# Designing an antibody against glycine cleavage system H protein

The site on glycine cleavage system H protein poses a mixed chemical problem: acidic side chains lie among exposed hydrophobic ones, largely on strands and loops. A binder must cover the greasy patches without stranding a charge. Ours is an antibody Fv, numbered sequentially along each chain.

Target: MADLHYPADLRYTKEHEWIRVEGNVGTVGITAFAQDQLGDVVFVEVPAVGAEVVQGKQFGTVESVKTVSDLFSPVSGKVVEVNKALEDHPELVNQDPYGQGWMIKVELKDPAELDALMDSAAYQAFLKEAGH

Starting design: VH: QVQLVQSGAEVKKPGSSVKVSCKASGGSISNYRFSWVRQAPGQGLEWMGGILPLLGTTNYAQKFQGRVTITADESTSTAYMELSSLRSEDTAVYYCARAPKNARWADMDVWGKGTTVTVSS VL: QSVLTQPPSVSAAPGQKVTISCSGSSSNIGKLDVSWYQQLPGTAPKLLIYDNNKRPSGIPDRFSGSKSGTSATLGITGLQTGDEADYYCGTLDIKLKKPAVFGGGTKLTVL

This is the structural model for those sequences.
Amino acid sequence: MADLHYPADLRYTKEHEWIRVEGNVGTVGITAFAQDQLGDVVFVEVPAVGAEVVQGKQFGTVESVKTVSDLFSPVSGKVVEVNKALEDHPELVNQDPYGQGWMIKVELKDPAELDALMDSAAYQAFLKEAGH
Amino acid sequence: QVQLVQSGAEVKKPGSSVKVSCKASGGSISNYRFSWVRQAPGQGLEWMGGILPLLGTTNYAQKFQGRVTITADESTSTAYMELSSLRSEDTAVYYCARAPKNARWADMDVWGKGTTVTVSS
Amino acid sequence: QSVLTQPPSVSAAPGQKVTISCSGSSSNIGKLDVSWYQQLPGTAPKLLIYDNNKRPSGIPDRFSGSKSGTSATLGITGLQTGDEADYYCGTLDIKLKKPAVFGGGTKLTVL
Repeated sequence: MADLHYPADLRYTKEHEWIRVEGNVGTVGITAFAQDQLGDVVFVEVPAVGAEVVQGKQFGTVESVKTVSDLFSPVSGKVVEVNKALEDHPELVNQDPYGQGWMIKVELKDPAELDALMDSAAYQAFLKEAGH
Repeated sequence: QVQLVQSGAEVKKPGSSVKVSCKASGGSISNYRFSWVRQAPGQGLEWMGGILPLLGTTNYAQKFQGRVTITADESTSTAYMELSSLRSEDTAVYYCARAPKNARWADMDVWGKGTTVTVSS
Repeated sequence: QSVLTQPPSVSAAPGQKVTISCSGSSSNIGKLDVSWYQQLPGTAPKLLIYDNNKRPSGIPDRFSGSKSGTSATLGITGLQTGDEADYYCGTLDIKLKKPAVFGGGTKLTVL
């Protein structure tokens, strides 16, 4: 088990996505735990700007050398930005999951949905209960 | 038991467009990736692009970017490929194929019978 | 020219074994799983092998796949005249950012 980092300013899902909220826009990616489990990321599929996403529903996929995994949205809203760097540099998901490895930005439809998400301490407890 | 039923053969003039359909008989298409693969006479297989209908996301091979549009209609369980600005080099059999949504694109487990498109003046 | 290289043709007698190679690189076969397709004359391709060595339902066990380094191999034992077809390998290529790329194909003749 590597010493993995889980920033305190984020909210987390049970499917290992994170969201950082700034004003009415949330930036979404996958956690250090998720990228560690996936191994080398080789392909990322996210919806186009203007698409609608729904809390707890699939918004994308990530393909690694090991597997293809679904990505689930932490919140509902409209996609306002996508990280086009991942088209050429999907490895940023491994190298900098909370920074350059971000995937989509969503204009929040309902900020109250954040209350269903875990903070960093709760997420780390969740990982420990699952034997990680 | 799943079948992909493609639209019939087409003869087209250079500069026109063709739209090929691919109807899945097995119900909802949201659990699958749909690809379009063409084969010119006497040639190998060439992946053109695909769609993941659940997300509405498309991927196009660079060679076809700007000329190909791939869409899907969940209500009719049908995927479409439209190729514009046709040339004689586009004469080929056009196959649709699917993979499970959680599989790699190259794991195409069901194929349509193909649609022959002939481009001639 | 495909980034996946296959011999243009192979042949063998009924009942014998044949192998078909697919040579790639570290940007495809070296890191990613390989699929194989059979295309009988005048028909659509059919998935024969996925994940390097797994068979879909209905594919007999005389078809096998393996991968070593940057190369993959399709093996066919107990050759039948009905095996006469074109065979294609397929995978993802990271450098070309192609989620599906095919080899050039190998024509199998059963003599």

All structures and binding effects here are computed predictions, not experimental measurements.

At the start, heavy-chain Arg33, Lys101 and Arg104 form salt bridges with target Glu45, Asp70 and Glu63, respectively, while light-chain residues meet target Val42, Phe43 and Asp88. Each trial edits the incumbent, the best design so far.

## Trial 1: heavy-chain L55R

Problem: What does L55R do in CDR-H2?

Solution: It ranks far worse. Leu55 rests against target Gln58, Phe59 and Gly60; with arginine, no reliable binding arrangement is predicted. A long, charged side chain probably suits this close-fitting spot poorly.

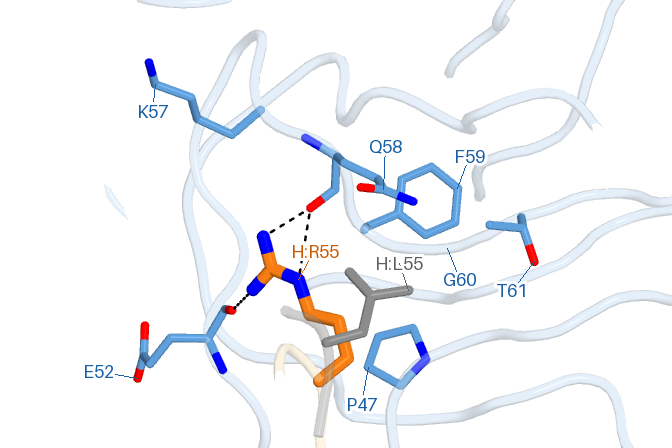
Heavy-chain L55R near target Gln58, Phe59 and Gly60, with the old side chain gray, the new one orange and target residues blue. Throughout, dashed lines are the polar contacts of just the one model drawn; the text follows the consensus of the predictions, so the two can differ.

## Trial 2: light-chain L32I and P99A

Problem: How do L32I in CDR-L1 and P99A in CDR-L3 fare together?

Solution: The design ranks better and becomes the incumbent. Leu32 only grazes target Val42, Ser64 and Val65, whereas Ile32 settles against Val65, a natural hydrophobic partner. Ala99 keeps proline's contact with target Phe43. Elsewhere, heavy-chain Leu55 gains contact with target Glu45, while heavy-chain Asn59 and Trp105 lose their hydrogen bonds to it. Neither edit can be credited alone.

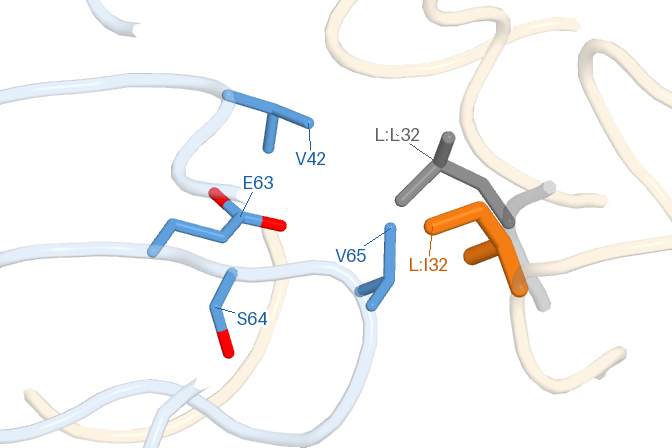
Light-chain L32I near target Val42, Ser64 and Val65.

## Trial 3: heavy-chain R104Q and light-chain L92I

Problem: What follows from R104Q in CDR-H3 with L92I in CDR-L3?

Solution: The pair ranks far worse. In the incumbent, Arg104 pairs with target Glu63 and hydrogen-bonds to the backbone of Ser64 and Val65, while Leu92 covers target Val42 and Phe43. The edited complex cannot be modelled with confidence. Either the lost charge or the altered branching could be responsible.

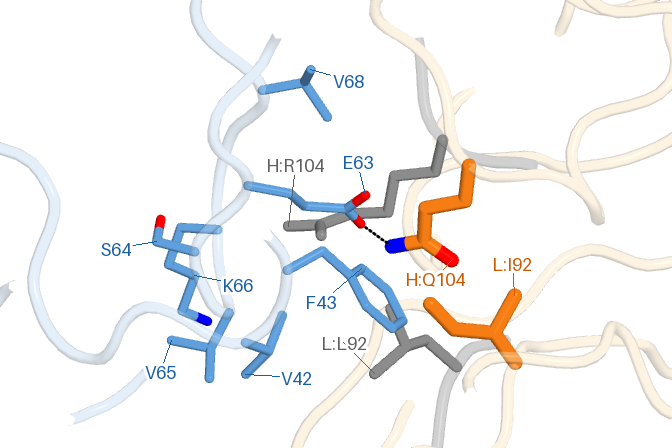
Heavy-chain R104Q and light-chain L92I near target Val42, Phe43 and Glu63.

## Trial 4: heavy-chain L52A and K101R

Problem: Does L52A in CDR-H2 with K101R in CDR-H3 help?

Solution: The predicted effect is strongly negative. Arg101 retains lysine's salt bridge to target Asp70 and hydrogen bond to Gln58, and lies closer against Gln58. Ala52 loses leucine's faint contact with target Glu45 and Thr61. These contacts hardly explain the drop; Leu52 may support its loop, but neither edit is isolated.

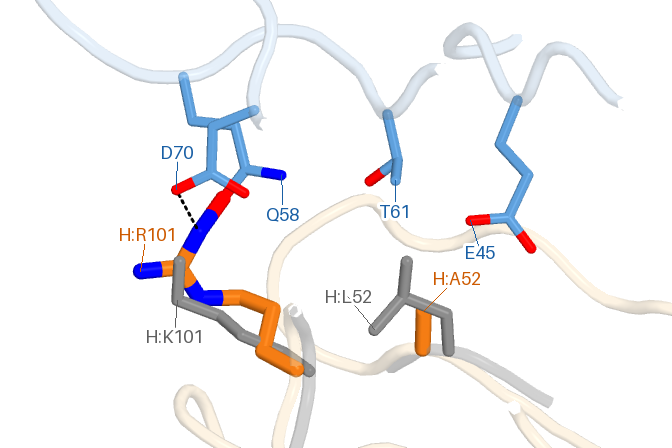
Heavy-chain K101R and L52A near target Glu45, Gln58, Thr61 and Asp70.

## Trial 5: heavy-chain D109L and light-chain I32L

Problem: What if D109L in CDR-H3 accompanies the reversion I32L?

Solution: This ranks far worse. Position 109 has no lasting target contact either way, and Leu32 still meets target Val65. However, heavy-chain Arg104 loses its hydrogen bond to the Val65 backbone, and light-chain Leu92 leaves target Phe43. Asp109 might help shape CDR-H3, though the reversion could also contribute.

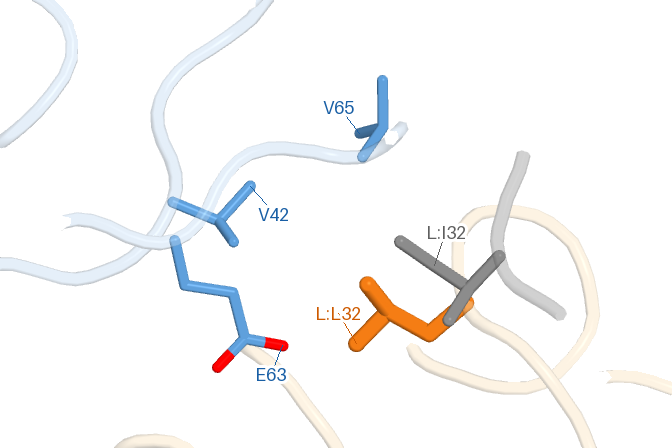
Light-chain I32L near target Val42, Glu63 and Val65.

## Trial 6: heavy-chain L55F

Problem: How does the aromatic edit L55F compare?

Solution: It ranks worse. Phe55 keeps leucine's contacts with target Phe59 and Gly60 and reaches Pro47 and Gln58, but leaves Glu45. Neighboring heavy-chain Leu54 also loses Gln58. Taken with the arginine result, this suggests that the spot favors a medium-sized aliphatic side chain.

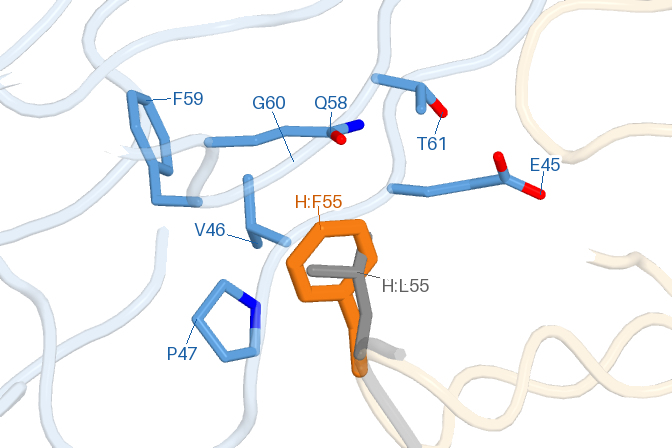
Heavy-chain L55F near target Glu45, Pro47, Gln58, Phe59 and Gly60.

## Trial 7: light-chain I32T

Problem: What does I32T do in CDR-L1?

Solution: It has a large negative predicted effect. Ile32 lies against target Val65; with threonine, the antibody's placement becomes uncertain. Threonine keeps the branching but is smaller and polar, so hydrophobic bulk probably matters here.

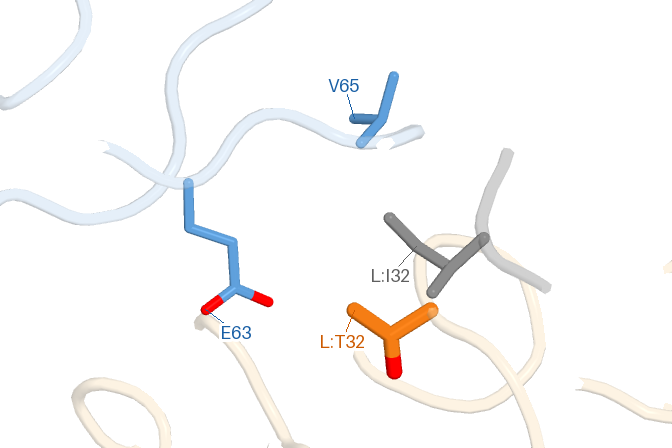
Light-chain I32T near target Glu63 and Val65.

## Trial 8: light-chain K98Q

Problem: What comes of removing a CDR-L3 charge with K98Q?

Solution: The predicted effect is positive, and the edit is kept. Both side chains merely brush target Phe43. Elsewhere, light-chain Lys97 forms a salt bridge with target Asp88, light-chain Leu92 reaches target Glu63, and heavy-chain Thr57 meets target Glu45. Shedding an unpaired charge may let the loop sit better.

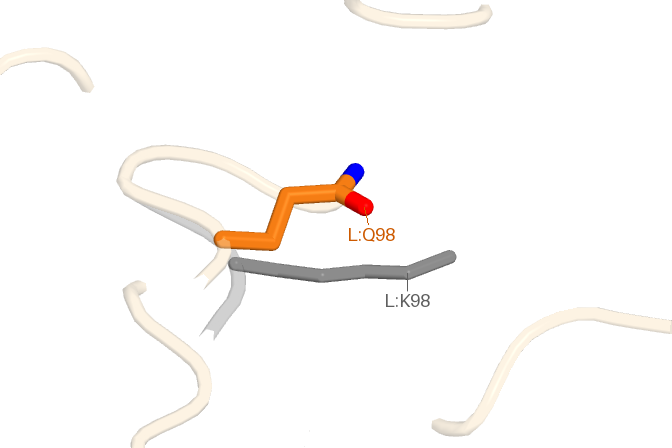
Light-chain K98Q, with no target residue close enough to be drawn.

## Trial 9: heavy-chain L52H

Problem: Does L52H suit CDR-H2?

Solution: The design ranks worse. Histidine skims target Glu45 and Thr61, as leucine does, and also Gln58. Heavy-chain Arg33 gains a salt bridge to target Glu63, while light-chain Leu92 loses that residue. The contacts give no clear explanation; leucine may simply fill the space better.

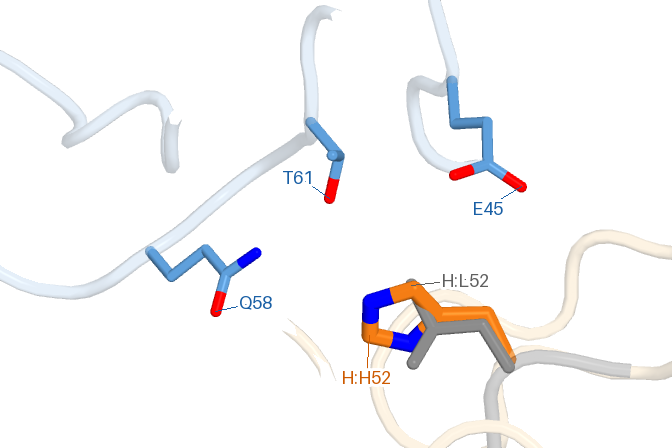
Heavy-chain L52H near target Glu45, Gln58 and Thr61.

## Trial 10: heavy-chain W105Y

Problem: What happens with a smaller CDR-H3 aromatic, W105Y?

Solution: It ranks better and is carried forward. Trp105 lightly touches target Glu45 and Glu63; Tyr105 grazes only Glu45. Heavy-chain Thr57 now hydrogen-bonds to Glu45, heavy-chain Arg104 nestles against Glu63, and light-chain Lys97 against target Asp88. The smaller ring plausibly gives its neighbors room.

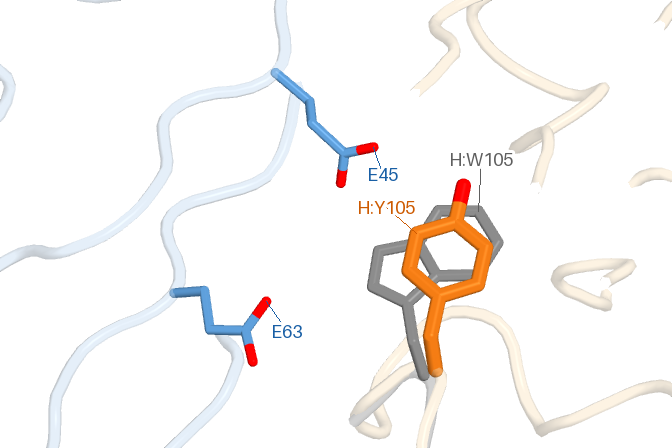
Heavy-chain W105Y near target Glu45 and Glu63.

## Trial 11: heavy-chain L52N and R104S

Problem: How do two small polar replacements, L52N and R104S, fare?

Solution: Together they rank far worse. Asn52 stays as marginal as leucine beside target Glu45 and Thr61. Ser104 only brushes target Glu63 and Val68, giving up arginine's salt bridge and backbone hydrogen bonds. That loss is the likelier cause, though Asn52 may share the blame.

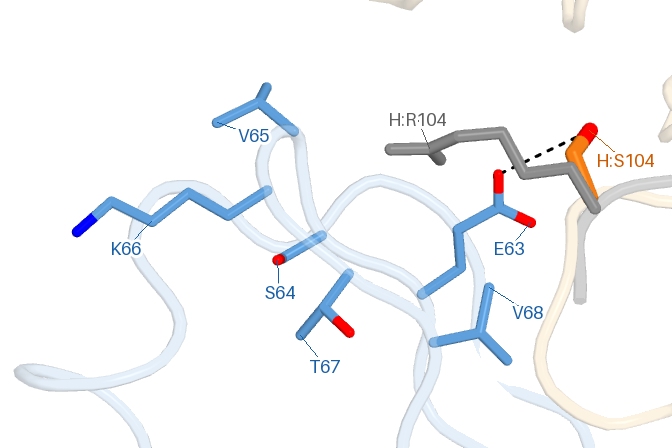
Heavy-chain R104S near target Glu63, Ser64, Val65 and Val68.

## Trial 12: heavy-chain R33K

Problem: Is R33K an even exchange in CDR-H1?

Solution: Its predicted effect is negative. Arg33 pairs with target Glu45, but Lys33 turns to Glu63, where heavy-chain Arg104 and light-chain Leu92 lose their close packing. The charge survives but changes partner, perhaps crowding an acid that is already paired.

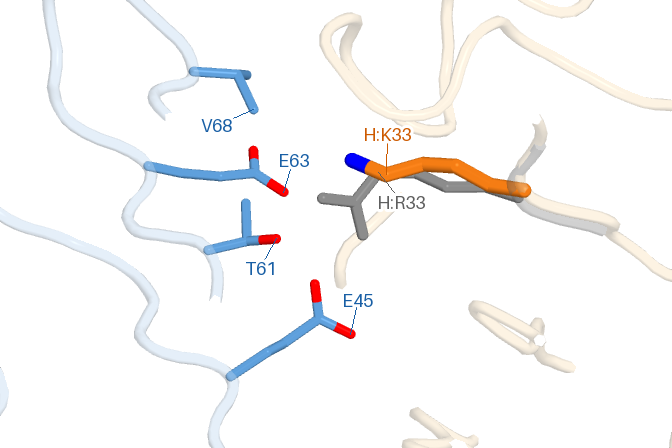
Heavy-chain R33K near target Glu45 and Glu63.

## Trial 13: heavy-chain N59D

Problem: What does adding a charge to CDR-H2 with N59D do?

Solution: It ranks far worse. Asn59 makes only glancing contact with target Phe43; Asp59 presses against it, and light-chain Ala99 loses that contact. A carboxylate beside a hydrophobic ring, on an acidic surface, is probably costly.

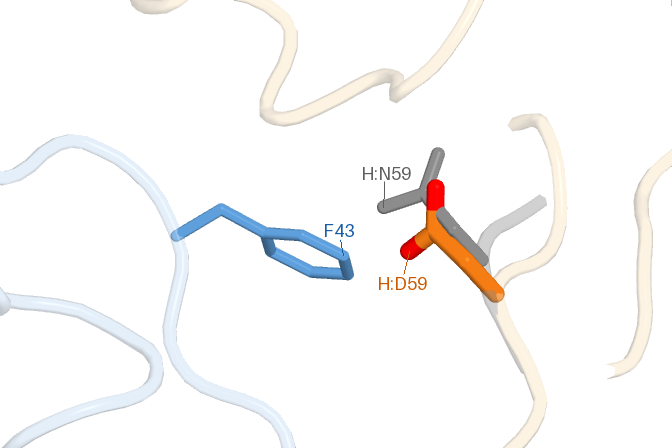
Heavy-chain N59D near target Phe43.

## Trial 14: heavy-chain Y105F

Problem: What changes when Y105F removes a hydroxyl?

Solution: The ranking is about the same, and the incumbent keeps tyrosine. Either ring just grazes target Glu45, suggesting that ring size matters more than the hydroxyl.

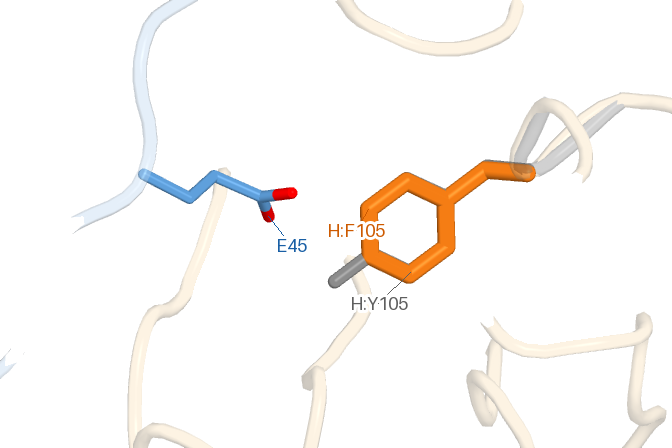
Heavy-chain Y105F near target Glu45.

## Trial 15: heavy-chain R104K

Problem: How does the charge-preserving edit R104K fare?

Solution: The predicted effect is sharply negative. Lys104 still lies against target Glu63, but loses the salt bridge and the hydrogen bonds to the Ser64 and Val65 backbone. Light-chain Ile32 also slips from target Val65 to Val42. Arginine's broad guanidinium group apparently engages acid and backbone together in a way lysine, glutamine and serine do not.

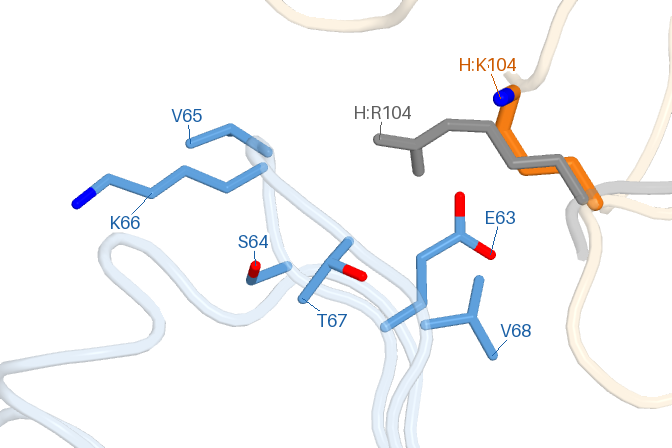
Heavy-chain R104K near target Glu63, Ser64 and Val65.

## What the target wants

The best design carries light-chain L32I, K98Q and P99A and heavy-chain W105Y. It ranks far better than the start, with a confidently predicted interface.

Final design: VH: QVQLVQSGAEVKKPGSSVKVSCKASGGSISNYRFSWVRQAPGQGLEWMGGILPLLGTTNYAQKFQGRVTITADESTSTAYMELSSLRSEDTAVYYCARAPKNARYADMDVWGKGTTVTVSS VL: QSVLTQPPSVSAAPGQKVTISCSGSSSNIGKIDVSWYQQLPGTAPKLLIYDNNKRPSGIPDRFSGSKSGTSATLGITGLQTGDEADYYCGTLDIKLKQAAVFGGGTKLTVL

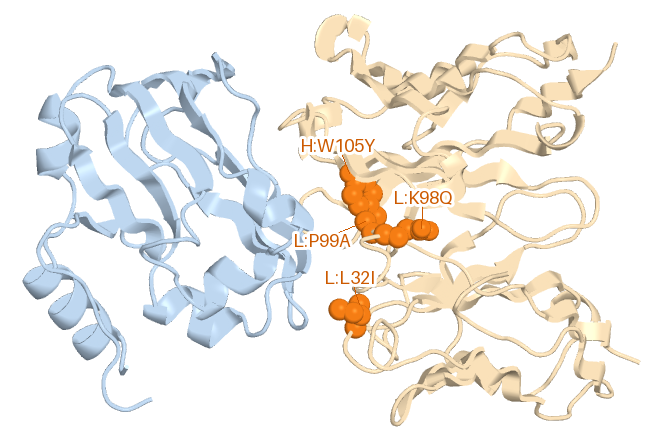
The final complex, with the target pale blue, the binder pale orange and side chains that differ from the start as orange spheres.

The predictions favor arginine at heavy-chain 104, joining target Glu63 to the nearby backbone, and at heavy-chain 33, facing Glu45. Heavy-chain Lys101 and light-chain Lys97 pair with target Asp70 and Asp88, though neither is tested alone.

For hydrophobic cover, they favor leucine at heavy-chain 55 against target Phe59 and Gly60, and isoleucine at light-chain 32 against Val65. Light-chain Leu92, Ile94 and Ala99 cover the target's Val42 and Phe43 patch. At the margins, the models prefer tyrosine or phenylalanine at heavy-chain 105, leucine at heavy-chain 52 and neutral glutamine at light-chain 98.

The predictions advise against replacing either arginine with lysine, putting charge or extra bulk at heavy-chain 55, making light-chain 32 small and polar, or placing an acid at heavy-chain 59 beside target Phe43.